Student: The target is a sulfotransferase family protein from Planctomycetota.

Target sequence: MYALPVGTRTRMRTDAMPIFEKNGRRVAFIHIPKAAGSSVETMFRADGWSTSLYKEAYDGYTVSEQHRTYASVKETVGDLDEIDSFVITRDPLSRLISEWHYQTEKVKSSKLNFDDFVRHVECSLKLHKNYWDNHWRSQVDFLDENIDAVIKMESMNRELPDFLRNKGIMEDPRIPHVNRHEKKSVDGGLHISAESKDRILRMYGRDYVVLGYEPVFPETG

Starting minibinder: NEKKKELFAEIAQILKEVKKKDGGKSEKYKLLKDFYIYFKKQPIEEVSEKQLKDLKEEAEELLSE

Tutor: All structures and effects here are computed, by comparing predicted interfaces, rather than measured.

Student: The binder's Glu58 lies against the target's Cys123 and forms a salt bridge with its Lys126. Does p.Glu58Leu confer improved recognition?

Tutor: No, predicted recognition worsens. Leucine touches Cys123 and Leu127, but that apparently cannot repay the lost charge pairing. The starting design remains the current lead.

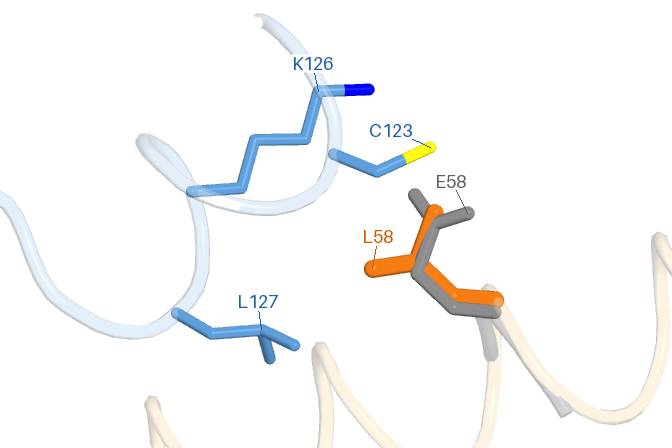
The mutation p.Glu58Leu beside target Cys123, Lys126 and Leu127, with the old side chain gray, the new one orange and target residues blue. Here and below, any dashes link polar atoms that lie close in one sampled model; the description keeps to bonds found in a majority of the models.

Student: Lys53, in the binder's third helix, has no lasting target contact. Does p.Lys53Glu push affinity up or down?

Tutor: Neither direction, the prediction suggests. Glutamate makes no lasting contact either, probably why reversing the charge matters little. The lead stays.

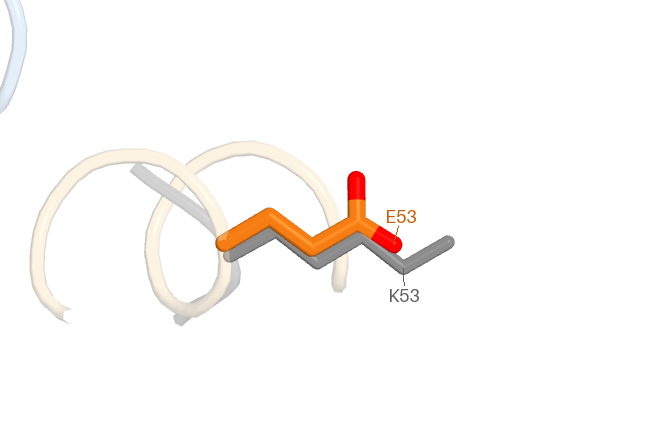
The mutation p.Lys53Glu, with no target residue near enough to show.

Student: Back to Glu58, the partner of target Lys126. How does p.Glu58Met affect recognition?

Tutor: Recognition suffers in the model, so Glu58 stays. Methionine rests against Cys123, Lys126 and Leu127, while the binder's Asp54 loses its packing with Lys126. As with leucine, hydrophobic contact seems a poor substitute for the negative charge.

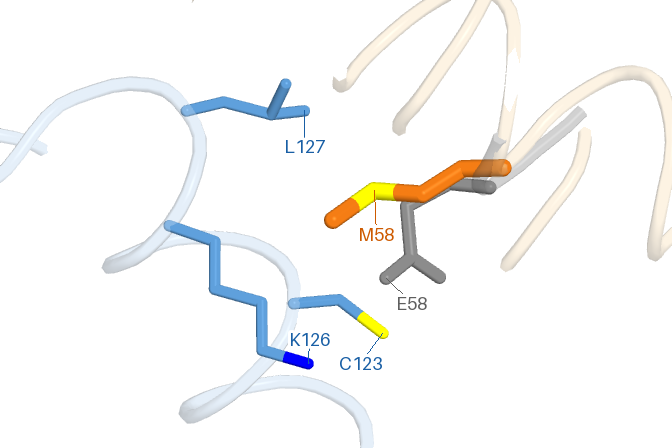
The mutation p.Glu58Met with target Cys123, Lys126 and Leu127.

Student: Leu31, in the binder's second helix, nestles against target His120, Ser124 and Tyr131. Is binding better after p.Leu31Pro, or not?

Tutor: It's predicted to be much worse, and no reliable bound arrangement emerges. Proline lacks the backbone NH needed for helical hydrogen bonding, so it likely distorts this helix besides removing leucine's packing. We keep Leu31.

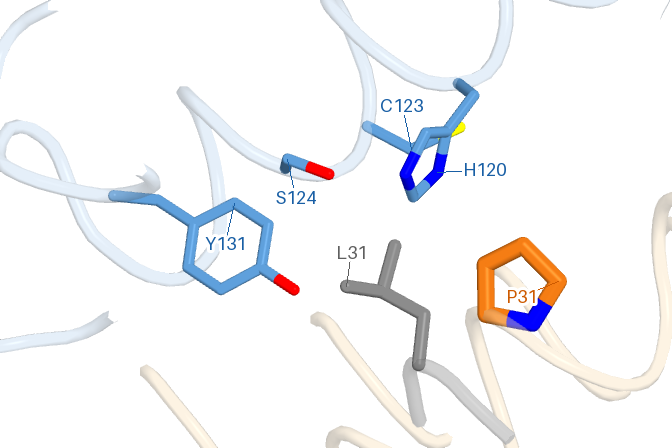
The mutation p.Leu31Pro with target His120, Cys123, Ser124 and Tyr131.

Student: The binder's Glu27 hydrogen-bonds to target Ser110 and the Lys111 backbone, and touches Leu112. Does p.Glu27Asn leave affinity intact?

Tutor: No, predicted affinity drops. Asparagine only grazes Leu112 and His120. Shorter and uncharged, it may be unable to engage that stretch as glutamate does. The lead is unchanged.

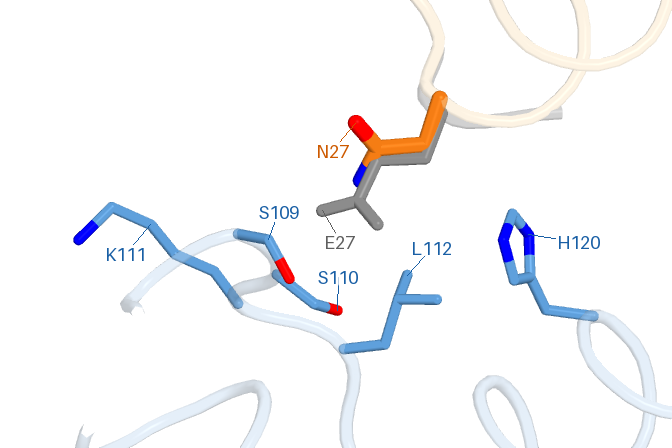
The mutation p.Glu27Asn with target Ser110, Lys111, Leu112 and His120.

Student: Next door, the binder's Lys28 sits near target Arg119, also positive. Can you tell me whether p.Lys28Met improves or worsens binding?

Tutor: It improves predicted binding, and this becomes the current lead. Methionine settles against Arg119 and Cys123, and the binder's Phe39 gains contact with Leu127. Replacing charge repulsion with flexible, nonpolar packing is the likely benefit. Glu27 loses its hydrogen bonds to Ser110 and Lys111, so those appear dispensable here.

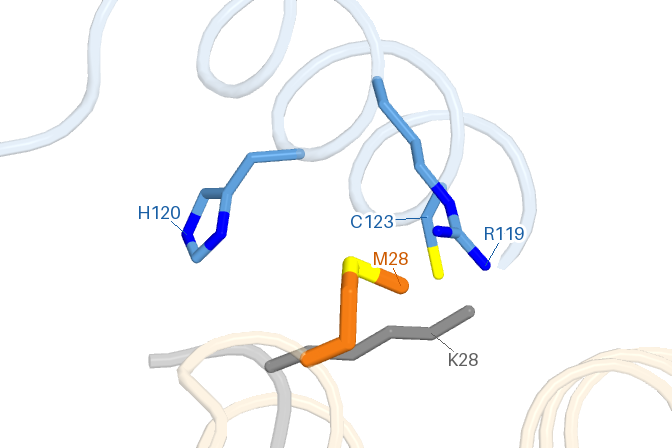
The mutation p.Lys28Met with target Arg119, His120 and Cys123.

Student: Ile14, in the binder's first helix, has no persistent target contact. Does p.Ile14Val improve recognition of the target?

Tutor: No; modelled recognition is essentially unaffected. Valine also stays clear of the target, and the helix presumably tolerates a slightly smaller side chain. We retain Ile14.

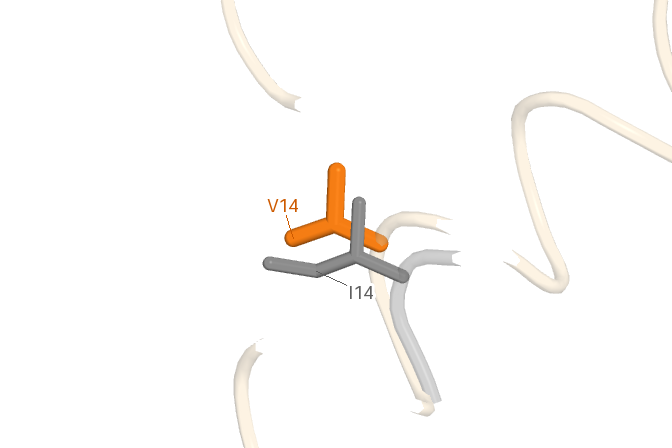
The mutation p.Ile14Val, with no target residue in drawing range.

Student: In the current lead, Leu31 touches target His120, Cys123 and Tyr131, while Glu6 and Glu61 have no regular partners. Does p.Glu6Gln/p.Leu31Asn/p.Glu61Lys move affinity up or down?

Tutor: Down, by prediction, so none is kept. Asn31 hydrogen-bonds to His120 and Ser124, and Glu27 recovers its hydrogen bonds. But position 31 loses Cys123 and Tyr131, and Lys61 puts positive charge near target Lys126. Gln6 remains out of contact. Lost packing or repulsion could each be responsible.

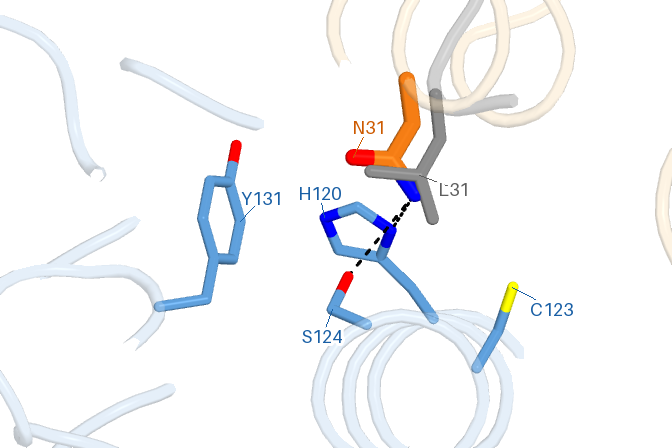
The mutation p.Leu31Asn with target His120, Cys123, Ser124 and Tyr131.

Student: The binder's Tyr38, in the second helix, leans on target Tyr61 and His128. Could you help me understand the effect of p.Tyr38Val on recognition?

Tutor: Predicted recognition suffers badly, and the lead stands. Valine keeps Tyr61 but loses His128. The binder's Phe39 also loses Leu127, and Gln51 loses its hydrogen bond to that residue's backbone, while Glu27 gains one to the target's Met1 backbone. Tyrosine's long, aromatic side chain probably helps seat this end of the interface.

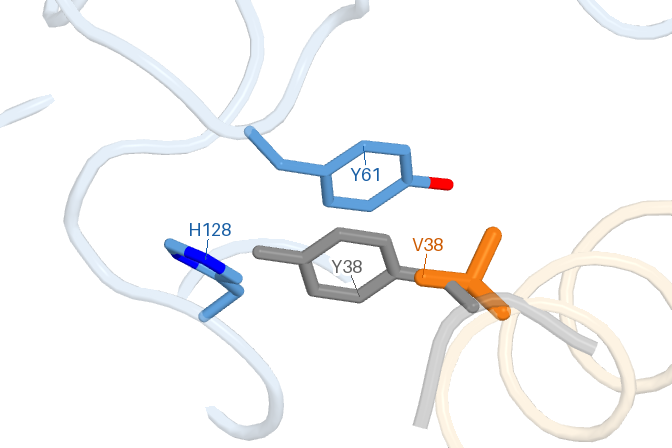
The mutation p.Tyr38Val with target Tyr61 and His128.

Student: The binder's Glu27 now touches target Leu112, Phe39 touches Leu127, and the terminal Glu65 forms a salt bridge with Arg119. Is binding better after p.Glu27Leu/p.Phe39Lys/p.Glu65Leu?

Tutor: No, it's far worse in the prediction, which finds no convincing placement for the binder. Putting a charge beside Leu127 and removing Arg119's partner are both plausible costs, but no single mutation can be blamed. All are discarded.

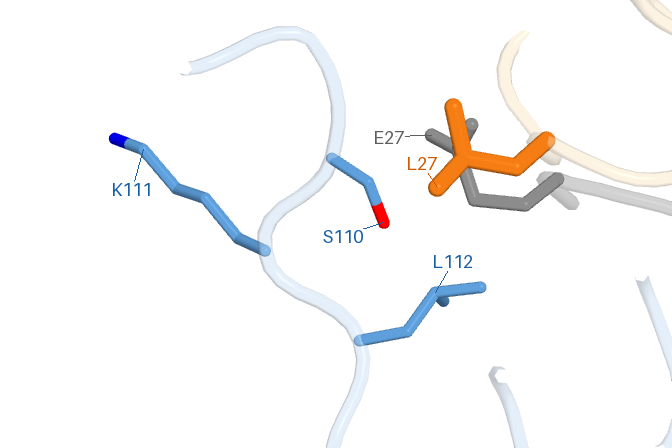
The mutation p.Glu27Leu with target Ser110, Lys111 and Leu112.

Student: The binder's Leu32 just brushes target Cys123 and Leu127, Tyr38 meets Tyr61 and His128, and Glu65 pairs with Arg119. Does affinity survive p.Leu32Phe/p.Tyr38Phe/p.Glu65Gln intact?

Tutor: No, computed affinity drops sharply, so the lead holds. Phe32 packs against Cys123 and Leu127, but Leu31 loses Cys123, perhaps through crowding. Phe38 keeps Tyr61 without His128, and Gln65 offers Arg119 a hydrogen bond in place of the salt bridge. Tyrosine's hydroxyl may matter, though this round cannot isolate it.

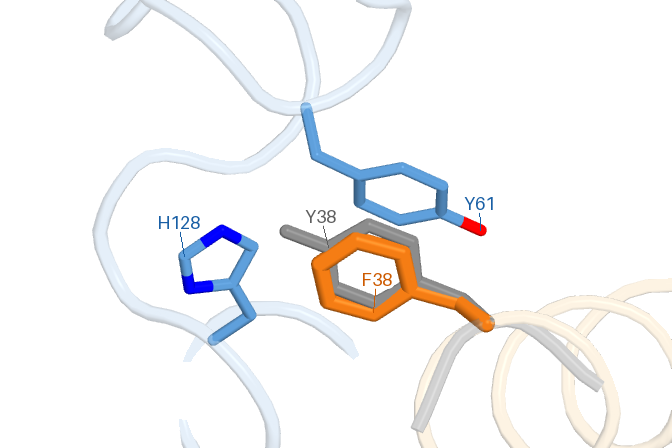
The mutation p.Tyr38Phe with target Tyr61 and His128.

Student: The binder's Asp34 skims target Tyr61, Asp54 skims Lys126 and Leu127, and Ala59 has no stable contact. Does p.Asp34Ser/p.Asp54Asn/p.Ala59Ser improve or worsen binding?

Tutor: It improves it, according to the model, and all three join Met28 in the current lead. Asn54 hydrogen-bonds to the Lys126 backbone, plausibly because its amide can donate to a carbonyl, which charged aspartate cannot. Ser34 still only skims Tyr61, and Ser59 stays out of contact. The gain belongs to the set as a whole.

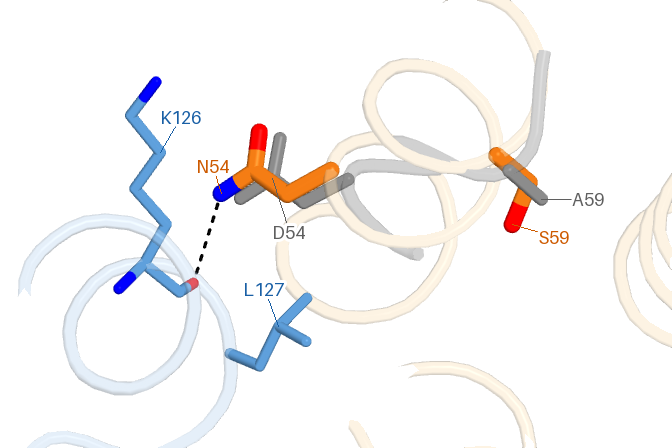
The mutations p.Asp54Asn and p.Ala59Ser with target Lys126 and Leu127.

Student: Besides Ser34's light touch on target Tyr61, the binder's Gln51 hydrogen-bonds to the Leu127 backbone, and Glu58 meets Cys123 and Lys126. Does p.Ser34Asp/p.Gln51Met/p.Glu58Met confer better recognition?

Tutor: No, predicted recognition worsens greatly, and we keep the lead. Met51 touches Leu127 and Met58 touches Cys123, Lys126 and Leu127, but the hydrogen bond and salt bridge are gone. Asp34 hardly meets Tyr61, and Leu31 trades Cys123 for Tyr131. Met58 was unfavorable alone, so it probably contributes, and the others may add to the damage.

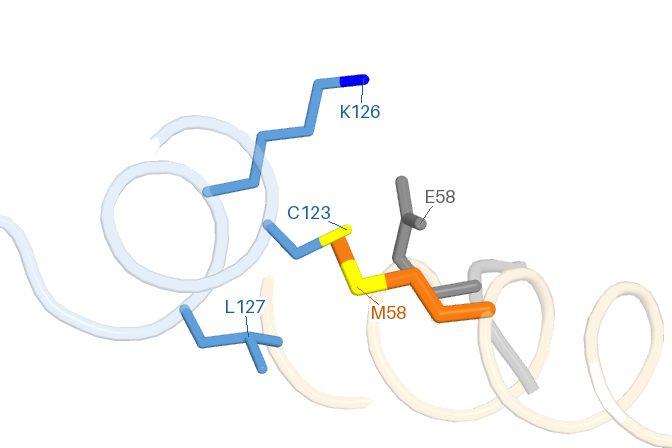
The mutation p.Glu58Met with target Cys123, Lys126 and Leu127.

Student: The binder's Asn54 bonds to the target's Lys126 backbone, Leu55 rests on Leu127, and Lys5 has no steady partner. What's your opinion: does p.Lys5Arg/p.Asn54Asp/p.Leu55Met push affinity up or down?

Tutor: Neither, it seems from the prediction, so the lead stays. Met55 preserves the Leu127 contact, Arg5 remains away from the target, and Asp54 gives up the hydrogen bond. Unless the other mutations compensate, that bond is worth little, so the contacts don't clearly explain the gain from the round that introduced Asn54.

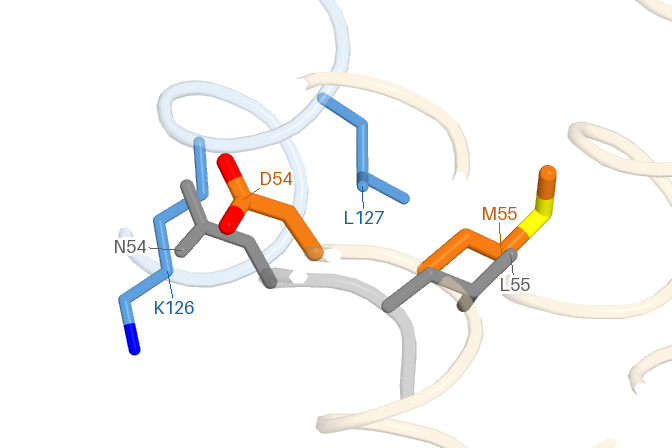
The mutations p.Asn54Asp and p.Leu55Met with target Lys126 and Leu127.

Student: The binder's Leu31 sits against target His120 and Cys123, Tyr38 against Tyr61 and His128, and Glu65 pairs with Arg119. What does p.Leu31Lys/p.Tyr38Thr/p.Glu65Lys do to recognition?

Tutor: Recognition is predicted to suffer severely, with no dependable complex, so these are dropped. Lys31 would bring charge into a packed site, Thr38 removes the aromatic ring, and Lys65 could repel Arg119. Their separate shares are unknown.

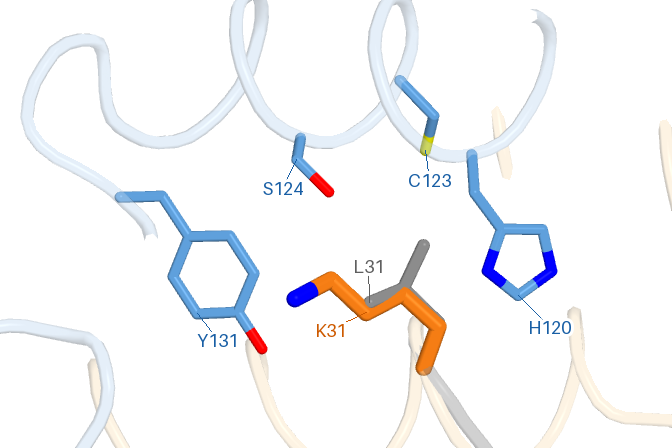
The mutation p.Leu31Lys, overlaid on the earlier design's pose, with target His120, Cys123, Ser124 and Tyr131.

Student: Which design is best overall?

Tutor: The one carrying p.Lys28Met/p.Asp34Ser/p.Asp54Asn/p.Ala59Ser. It is predicted to bind far better than the start, with a confidently modelled interface.

Final sequence: NEKKKELFAEIAQILKEVKKKDGGKSEMYKLLKSFYIYFKKQPIEEVSEKQLKNLKEESEELLSE

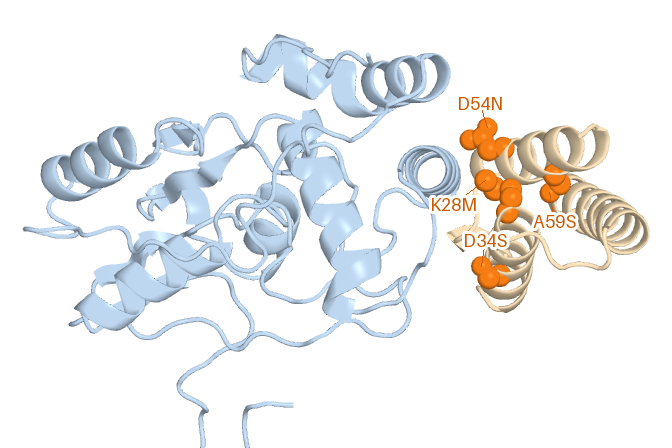
The final complex, with the target pale blue, the binder pale orange and side chains that differ from the start as orange spheres.

Student: So what does this target want from a binder?

Tutor: The predictions favor nonpolar and aromatic side chains along the binder's second helix. Met28 covers target Arg119, His120 and Cys123, and Leu31 meets His120 and Cys123. Tyr38 reaches Tyr61 and His128, and no replacement tried matched it. Phe35, never varied, spans Tyr61, Ser124, Leu127, His128 and Tyr131. Phe39 and the third helix's Leu55 both press on Leu127.

Around that core, they favor polar partners: the binder's Glu58 for target Lys126, and Glu27 over asparagine near Leu112. Glu65 for Arg119 and Gln51 for the Leu127 backbone also look worth keeping, though they changed only in combinations. Ser34, Asn54 and Ser59 are supported as a group.

They disfavor proline in the second helix, a small side chain at 38, trading Glu58's salt bridge for hydrophobic contact, and, less certainly, polar residues at 31 or positive charge near the target's Arg119 and Lys126.